# Fitting a nanobody to a tryptophan-rich bacterial protein

A proline, its side chain closed into a nonpolar ring, sits on a strand of the target, a TIGR02450 family Trp-rich protein from Alteromonadales. The site around it mixes small hydrophobic side chains with acidic residues and an arginine.

Target sequence: MNKLNPKKLLNSKWTAVPAINKEKHFIIIEVEYDEDSNVIACVTEAIISKSQYPISWRDLKNAQNWLQGWK

Starting nanobody (VHH): QVQLVESGGSLVQPGGSLRLSCAASGRTRSILAIGWFRQAPGKEREFVAAIDSVRGTTNYADSAKGRFTLSRDNTKNTVYLQMNSLKPDDTAVYYCAALLDGYNVVDQEEYYYWGQGTQVTVSS

Co-folded model of the target and the binder:
Amino acid sequence: MNKLNPKKLLNSKWTAVPAINKEKHFIIIEVEYDEDSNVIACVTEAIISKSQYPISWRDLKNAQNWLQGWK
Amino acid sequence: QVQLVESGGSLVQPGGSLRLSCAASGRTRSILAIGWFRQAPGKEREFVAAIDSVRGTTNYADSAKGRFTLSRDNTKNTVYLQMNSLKPDDTAVYYCAALLDGYNVVDQEEYYYWGQGTQVTVSS
């Protein structure tokens, strides 16, 4: 599992495994928190296409699907 | 910050049809799925149907299969629930809800934002 600090999620860099629509590199561009600082929504952007997607931030913990950084 | 407004609830006779609407506003790009739930008097709220925002994949409760159909209009950020062959057992308040984080579209506890509900009454 990837180790995540939810407070550092915004602007974090990720590599999709396998690539999504032939794109590997993503950045978190939007995070919404509740009043207790729990993450309730997360939006990622593909670096090349600039396509933006909602994601479950808990899925970033899955190292079979995501690597931290642009690898 | 997503707001959801349901509409279309009405009184209908058994065998009738209704179309419910769920209009979403605010940060709609954060929505993973829109789900419909219902609560009849004296009963727990239950899952009816859900539609994934990205691929449009639908999931229906067994009680809804073959009678209810989800569709969406992305230009209006609106999800529709077409309800056919209505039965008295379908009488309930119908709620739409937005899933922003999680995987289990049938689990009401995974939905963060909820509408206020629209009443559907099926009575002869």

All structures and outcomes here come from computer prediction, and none has been checked by experiment. Each variant changes the template, meaning the best design so far, and is compared with it. Numbering runs sequentially along each chain and follows no antibody scheme.

## CDR1 and CDR3 against the target's strands and helix

Leu32 in the binder's CDR1 rests against the target's Pro54, Ile55 and Ser56. What happens with asparagine in place of Leu32?

Result: Computed binding goes down sharply, and the nanobody can no longer be placed with confidence. Asparagine is close to leucine in size, so its polar amide is probably a poor match for this largely nonpolar patch.

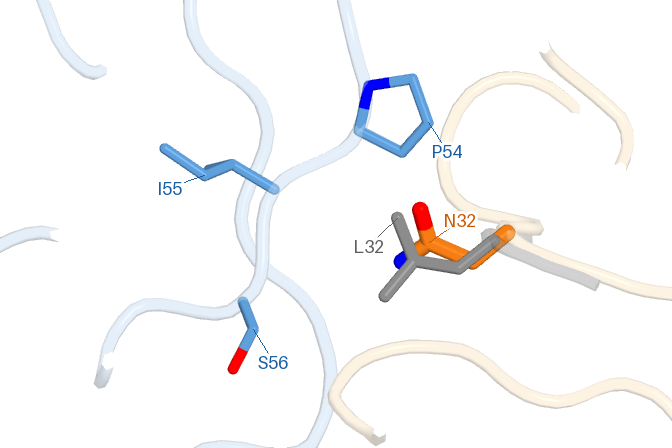
Asparagine (orange) in place of Leu32 (gray), with the target's Pro54, Ile55 and Ser56 in blue. Each close-up shows one of several predicted models, with close polar atoms joined by dashes; the description keeps to bonds found in a majority of the models.

Tyr103 in CDR3 lies against the target's Ser56 and Asp59 and hydrogen-bonds to the latter. How does alanine in place of Tyr103 fare?

Result: The change is predicted to be neutral, and the template keeps tyrosine. Alanine makes no lasting contact, which suggests that the tyrosine's interactions bring little net gain.

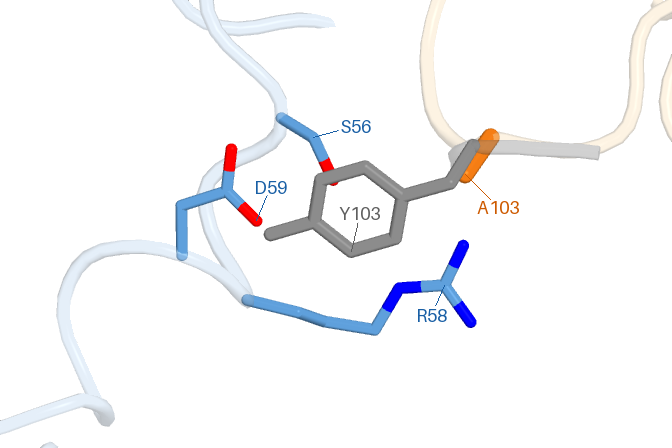
Alanine in place of Tyr103, beside the target's Ser56, Arg58 and Asp59.

Arg29 in CDR1 forms a salt bridge with the target's Glu30, touches its Val43 and hydrogen-bonds to its Gln52. What does valine in place of Arg29 do?

Result: The variant ranks about level with the template, so arginine stays. Valine loses the polar bonds but lies against the target's Val43 and Gln52, and that packing may compensate.

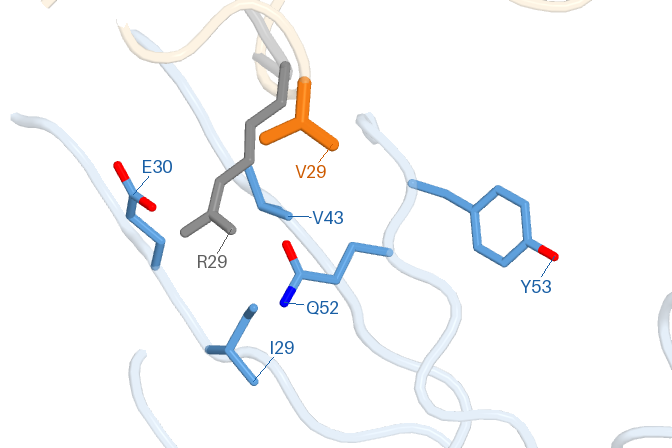
Valine in place of Arg29, near the target's Glu30, Val43 and Gln52.

How does histidine in place of Leu32 suit the target's Pro54, Ile55 and Ser56, which the leucine covers?

Result: It is predicted to diminish binding, and no reliable complex emerges. A flat, polar ring likely fits this patch less well than a branched hydrocarbon.

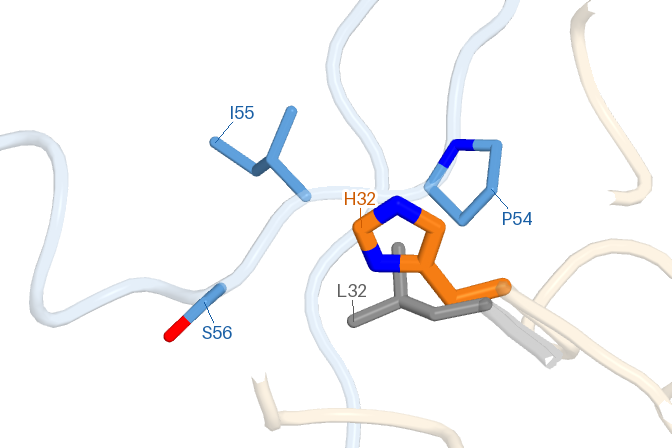
Histidine in place of Leu32, with the target's Pro54, Ile55 and Ser56.

Tyr112 in CDR3 leans on the target's Ile40. What follows from phenylalanine in place of Tyr112, which removes the hydroxyl?

Result: The variant ranks lower, and its position on the target becomes uncertain. The Ile40 contact does not explain this, since the ring remains, but the hydroxyl may have a polar role nearby.

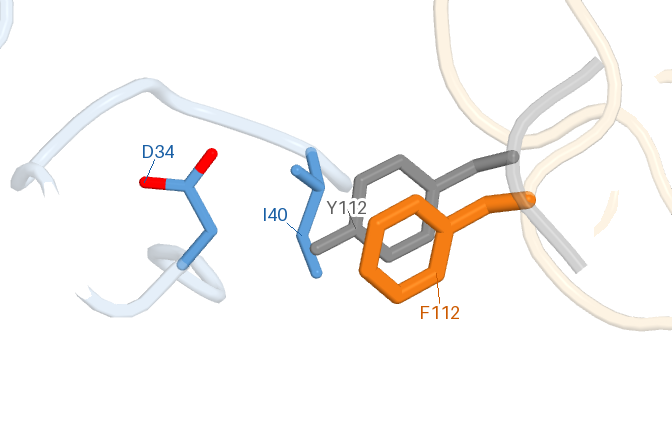
Phenylalanine in place of Tyr112, with the target's Asp34 and Ile40.

The binder's Tyr103 hydrogen-bonds to the target's negatively charged Asp59. What is the effect of arginine in place of Tyr103?

Result: Computed binding holds steady, and the change is not kept. Arginine forms a salt bridge with Asp59, while the binder's Asp101 gains contact with the target's Ile40. Surface charges give up water to pair, which may cancel the benefit.

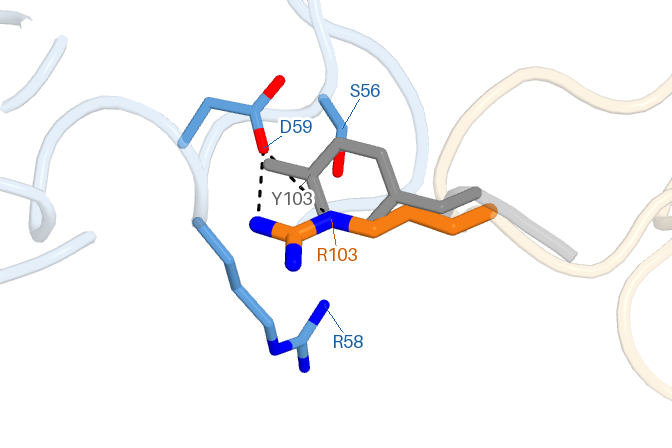
Arginine in place of Tyr103, beside the target's Ser56, Arg58 and Asp59.

Gly102 in CDR3 only grazes the target's Ser56 and Arg58. What comes of threonine in place of Gly102?

Result: The ranking is essentially unchanged, and glycine stays. Threonine touches just as lightly. The binder's Leu100 gains contact with the target's Ile40, and hydrogen bonds from the binder's Asp101 and Tyr103 reorganize around the target's Ser56, apparently an even trade.

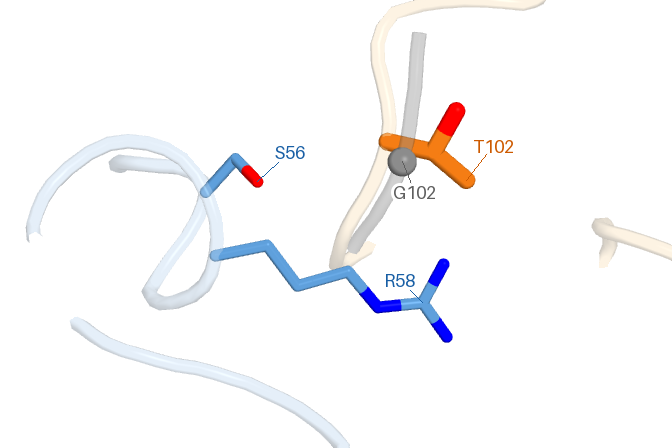
Threonine in place of Gly102, near the target's Ser56 and Arg58.

The binder's Tyr103 meets the target's Ser56 and Asp59, with a hydrogen bond to the aspartate. How does phenylalanine in place of Tyr103 compare?

Result: Computed binding goes up, and this variant becomes the template. The ring keeps both neighbours, loses the hydrogen bond and also lies against the target's Arg58. Since alanine and arginine are neutral here, the gain plausibly comes from a ring that settles better without its hydroxyl.

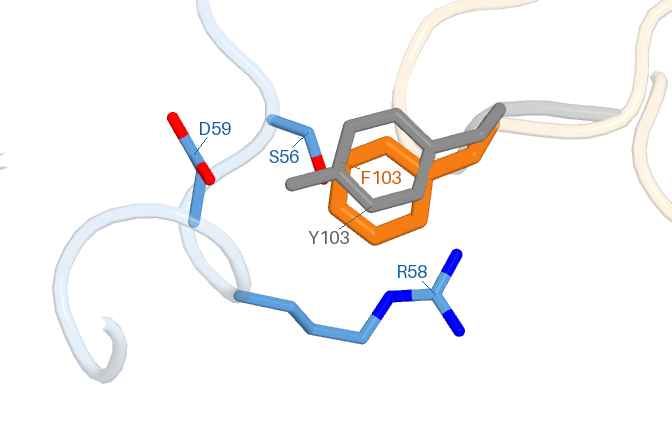
Phenylalanine in place of Tyr103, beside the target's Ser56, Arg58 and Asp59.

## Around the target's Ile40, Ala41 and Pro54

Ser30 in CDR1 brushes the target's Glu30, Ala41, Val43 and Pro54. What happens with glycine in place of Ser30?

Result: The change is predicted to be neutral and is not carried forward. Glycine still skims the three nonpolar residues. CDR3 gains contacts with the target's Ile40 and Arg58, while the binder's Arg29 leaves the target's Val43, and these shifts may balance.

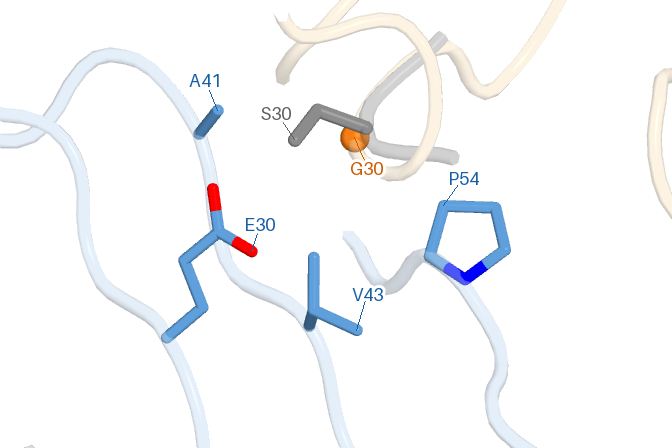
Glycine in place of Ser30, with the target's Glu30, Ala41, Val43 and Pro54.

Leu100 in CDR3 sits against the target's Ala41. How does phenylalanine in place of Leu100 fare?

Result: The variant ranks far lower, with no dependable placement on the target. Both side chains are hydrophobic, so the likely trouble is the bulk and rigidity of the ring.

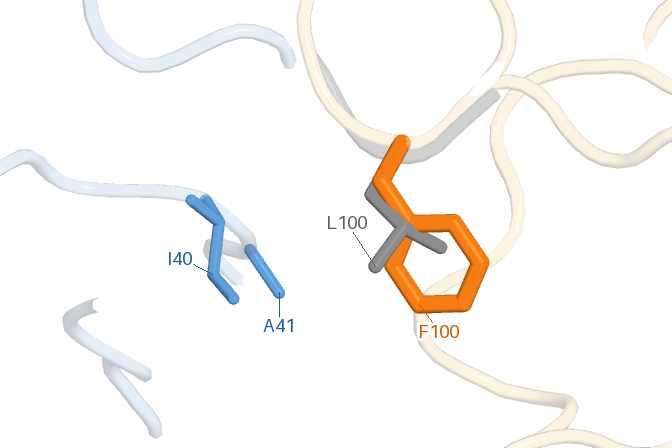
Phenylalanine in place of Leu100, with the target's Ile40 and Ala41.

The binder's Leu32 spans the target's Pro54, Ile55 and Ser56. What does alanine in place of Leu32 do?

Result: Computed binding goes down. Alanine reaches Ile55 and Ser56 but not the proline. Other contacts shift too: the binder's Ser53 takes over from its Val54 on the proline, and its Gln1 loses a hydrogen bond to the target's Glu32. Together with asparagine and histidine, this suggests that the position needs both nonpolar character and reach.

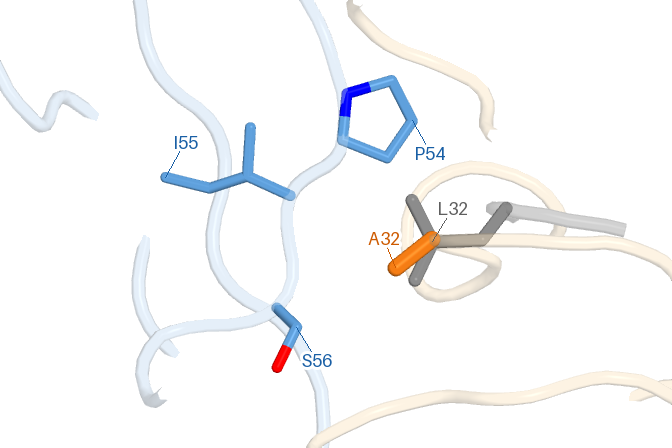
Alanine in place of Leu32, with the target's Pro54, Ile55 and Ser56.

What is the effect of valine in place of Leu100, the CDR3 residue resting on the target's Ala41?

Result: The change is predicted to boost binding and enters the template. Valine lies against the target's Ile40 instead, the binder's Ser30 settles on Ala41, and the binder's Tyr112 gains a hydrogen bond to the target's Asp34. The binder's Asp101 and Tyr113 lose hydrogen bonds to the target's Trp57 and Glu32, respectively. A shorter side chain probably lets the loops seat differently, consistent with phenylalanine being too large.

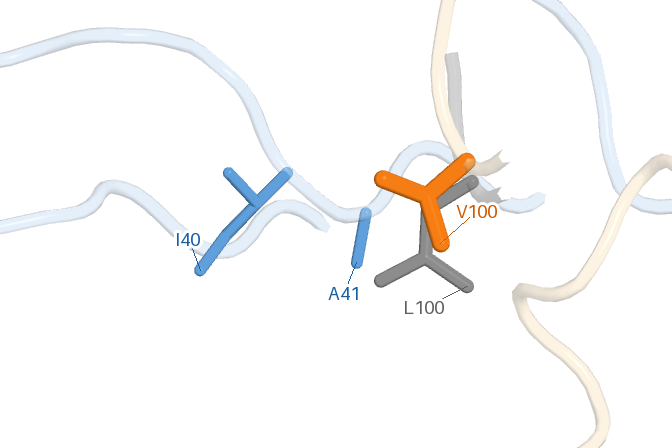
Valine in place of Leu100, with the target's Ile40 and Ala41.

The binder's Ser30 now rests on the target's Ala41. How does glycine in place of Ser30 fare in this template?

Result: The variant ranks higher and becomes the template. Glycine only skims the target's Ala41, Val43 and Pro54. The binder's Arg27 loses packing against the target's Glu30, and its Glu110 loses a salt bridge to the target's Arg58, so the contacts do not explain the gain. Glycine may ease a tight fit that arises with Val100, since the same change is neutral alongside Leu100.

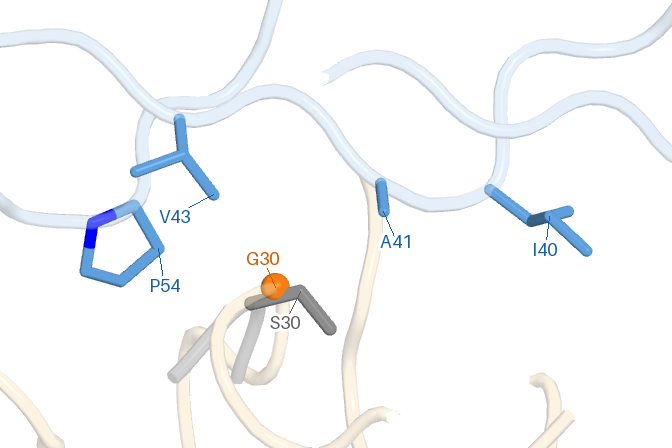
Glycine in place of Ser30, with the target's Ile40, Ala41, Val43 and Pro54.

## Along the CDR3 and CDR1 loops

Glu109 in CDR3 has no consistent contact with the target. What follows from serine in place of Glu109?

Result: Computed binding stays about the same, and glutamate remains. Serine finds no partner either, so the charge here seems to matter little.

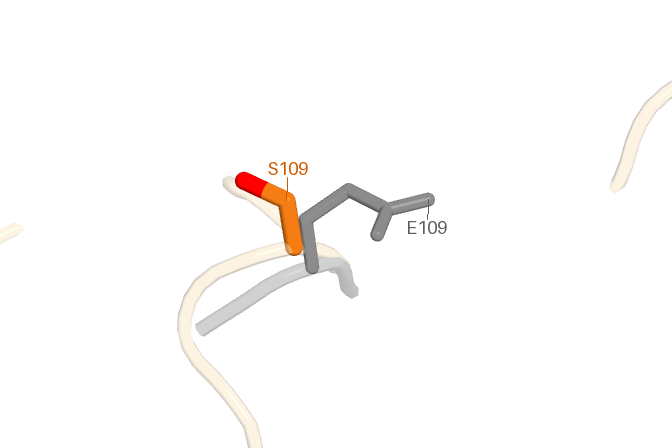
Serine in place of the binder's Glu109.

Val105 in CDR3 makes no lasting contact with the target. What about threonine in place of Val105, similar in shape but more polar?

Result: This is predicted to be neutral, and valine is kept. Threonine also stays off the target, which probably leaves its hydroxyl little to affect.

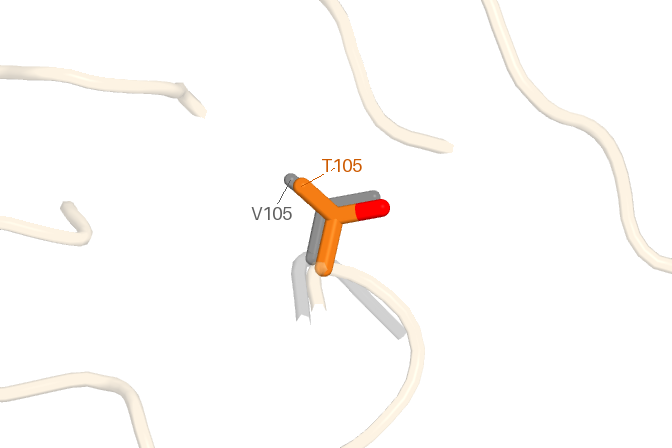
Threonine in place of the binder's Val105.

Gly30 in CDR1 lightly touches the target's Ala41, Val43 and Pro54. How does phenylalanine in place of Gly30 suit these nonpolar neighbours?

Result: The change is predicted to be strongly deleterious, and no trustworthy complex is found. The loop likely passes too close to the target for a ring, leaving room only for something as small as glycine or serine.

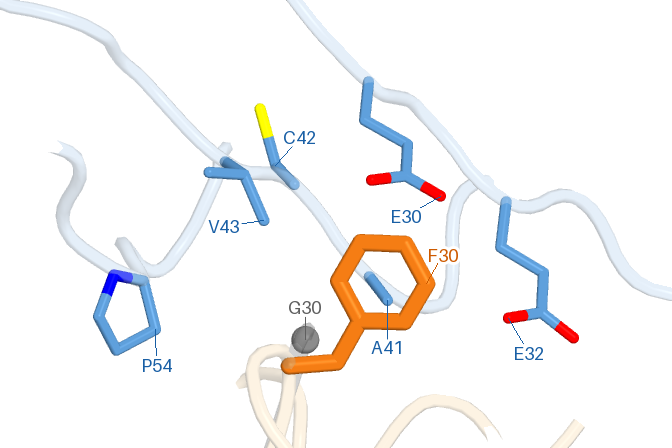
Phenylalanine in place of Gly30, near the target's Glu30, Ala41, Val43 and Pro54.

Leu99 in CDR3 has no regular partner on the target. What does arginine in place of Leu99 do?

Result: The variant ranks about the same and is set aside. Arginine makes no stable contact with the target. The binder's Glu110 regains its salt bridge with the target's Arg58, a pairing that appears to add little.

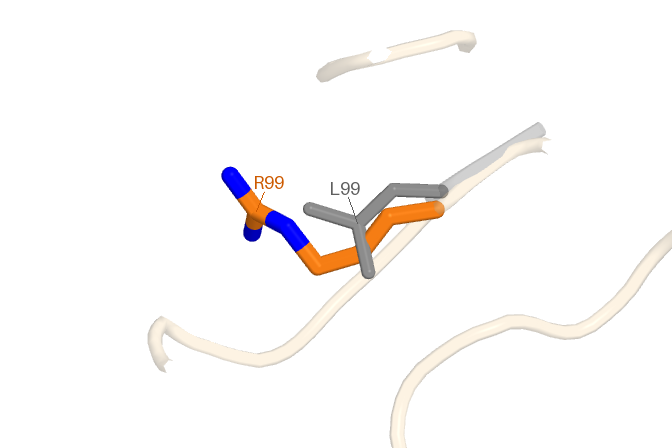
Arginine in place of the binder's Leu99.

Ile31 in CDR1 just reaches the target's Pro54. What happens with leucine in place of Ile31?

Result: Computed binding hardly moves, so isoleucine stays. Leucine grazes the proline in the same way, and packing against the target's Arg58 passes from the binder's Phe103 to its Asp101. So light a contact is probably insensitive to where the side chain branches.

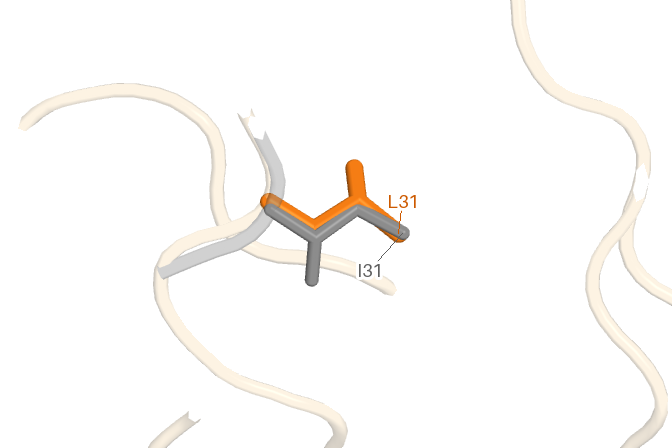
Leucine in place of Ile31, with the target's Pro54.

Tyr113 in CDR3 now only brushes the target's Glu32 and Ile40. How does histidine in place of Tyr113 fare?

Result: Computed binding goes down steeply, and the nanobody has no clear position on the target. Such faint contacts do not account for the loss. The tyrosine may help hold CDR3 in shape.

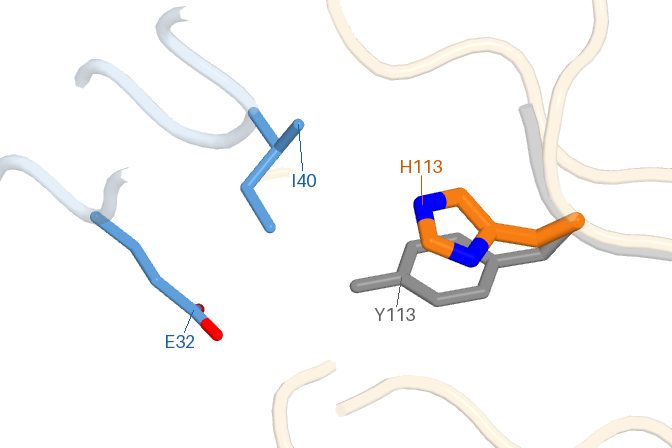
Histidine in place of Tyr113, laid onto the template's pose, with the target's Glu32 and Ile40.

## The whole interface

The best design carries glycine in place of Ser30, valine in place of Leu100 and phenylalanine in place of Tyr103. It ranks far higher than the starting nanobody, and its interface is predicted with moderate confidence.

Final sequence: QVQLVESGGSLVQPGGSLRLSCAASGRTRGILAIGWFRQAPGKEREFVAAIDSVRGTTNYADSAKGRFTLSRDNTKNTVYLQMNSLKPDDTAVYYCAALVDGFNVVDQEEYYYWGQGTQVTVSS

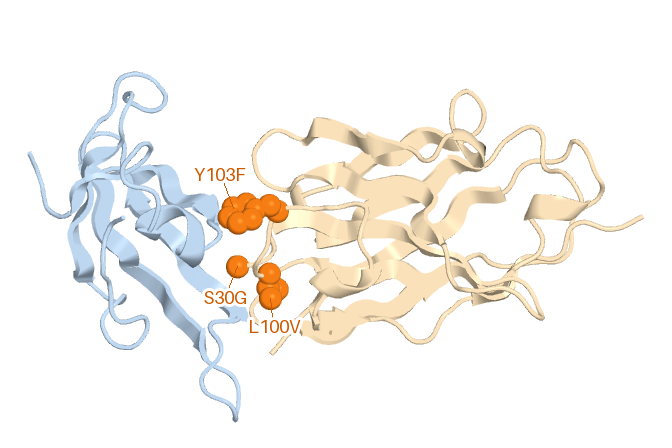
The final complex, with the target pale blue, the binder pale orange and the side chains that differ from the start as orange spheres.

The predictions favor nonpolar side chains of closely matched size: leucine at binder position 32 over the target's Pro54, Ile55 and Ser56, valine at 100 against its Ile40, and phenylalanine at 103 along its Ser56, Arg58 and Asp59. With Val100 present, they prefer glycine at binder position 30. They also favor keeping the binder's Tyr112, which hydrogen-bonds to the target's Asp34, and its Tyr113, despite that residue's light contact.

The binder's Arg29 and Asp101 form modelled salt bridges with the target's Glu30 and Arg58, though valine does about as well at 29 and no variant tests 101. The changes tried at binder positions 31, 99, 102, 105 and 109 make little computed difference. The predictions argue against bulky rings at 30 and 100, polar or very short side chains at 32, loss of the hydroxyl at 112, and histidine at 113.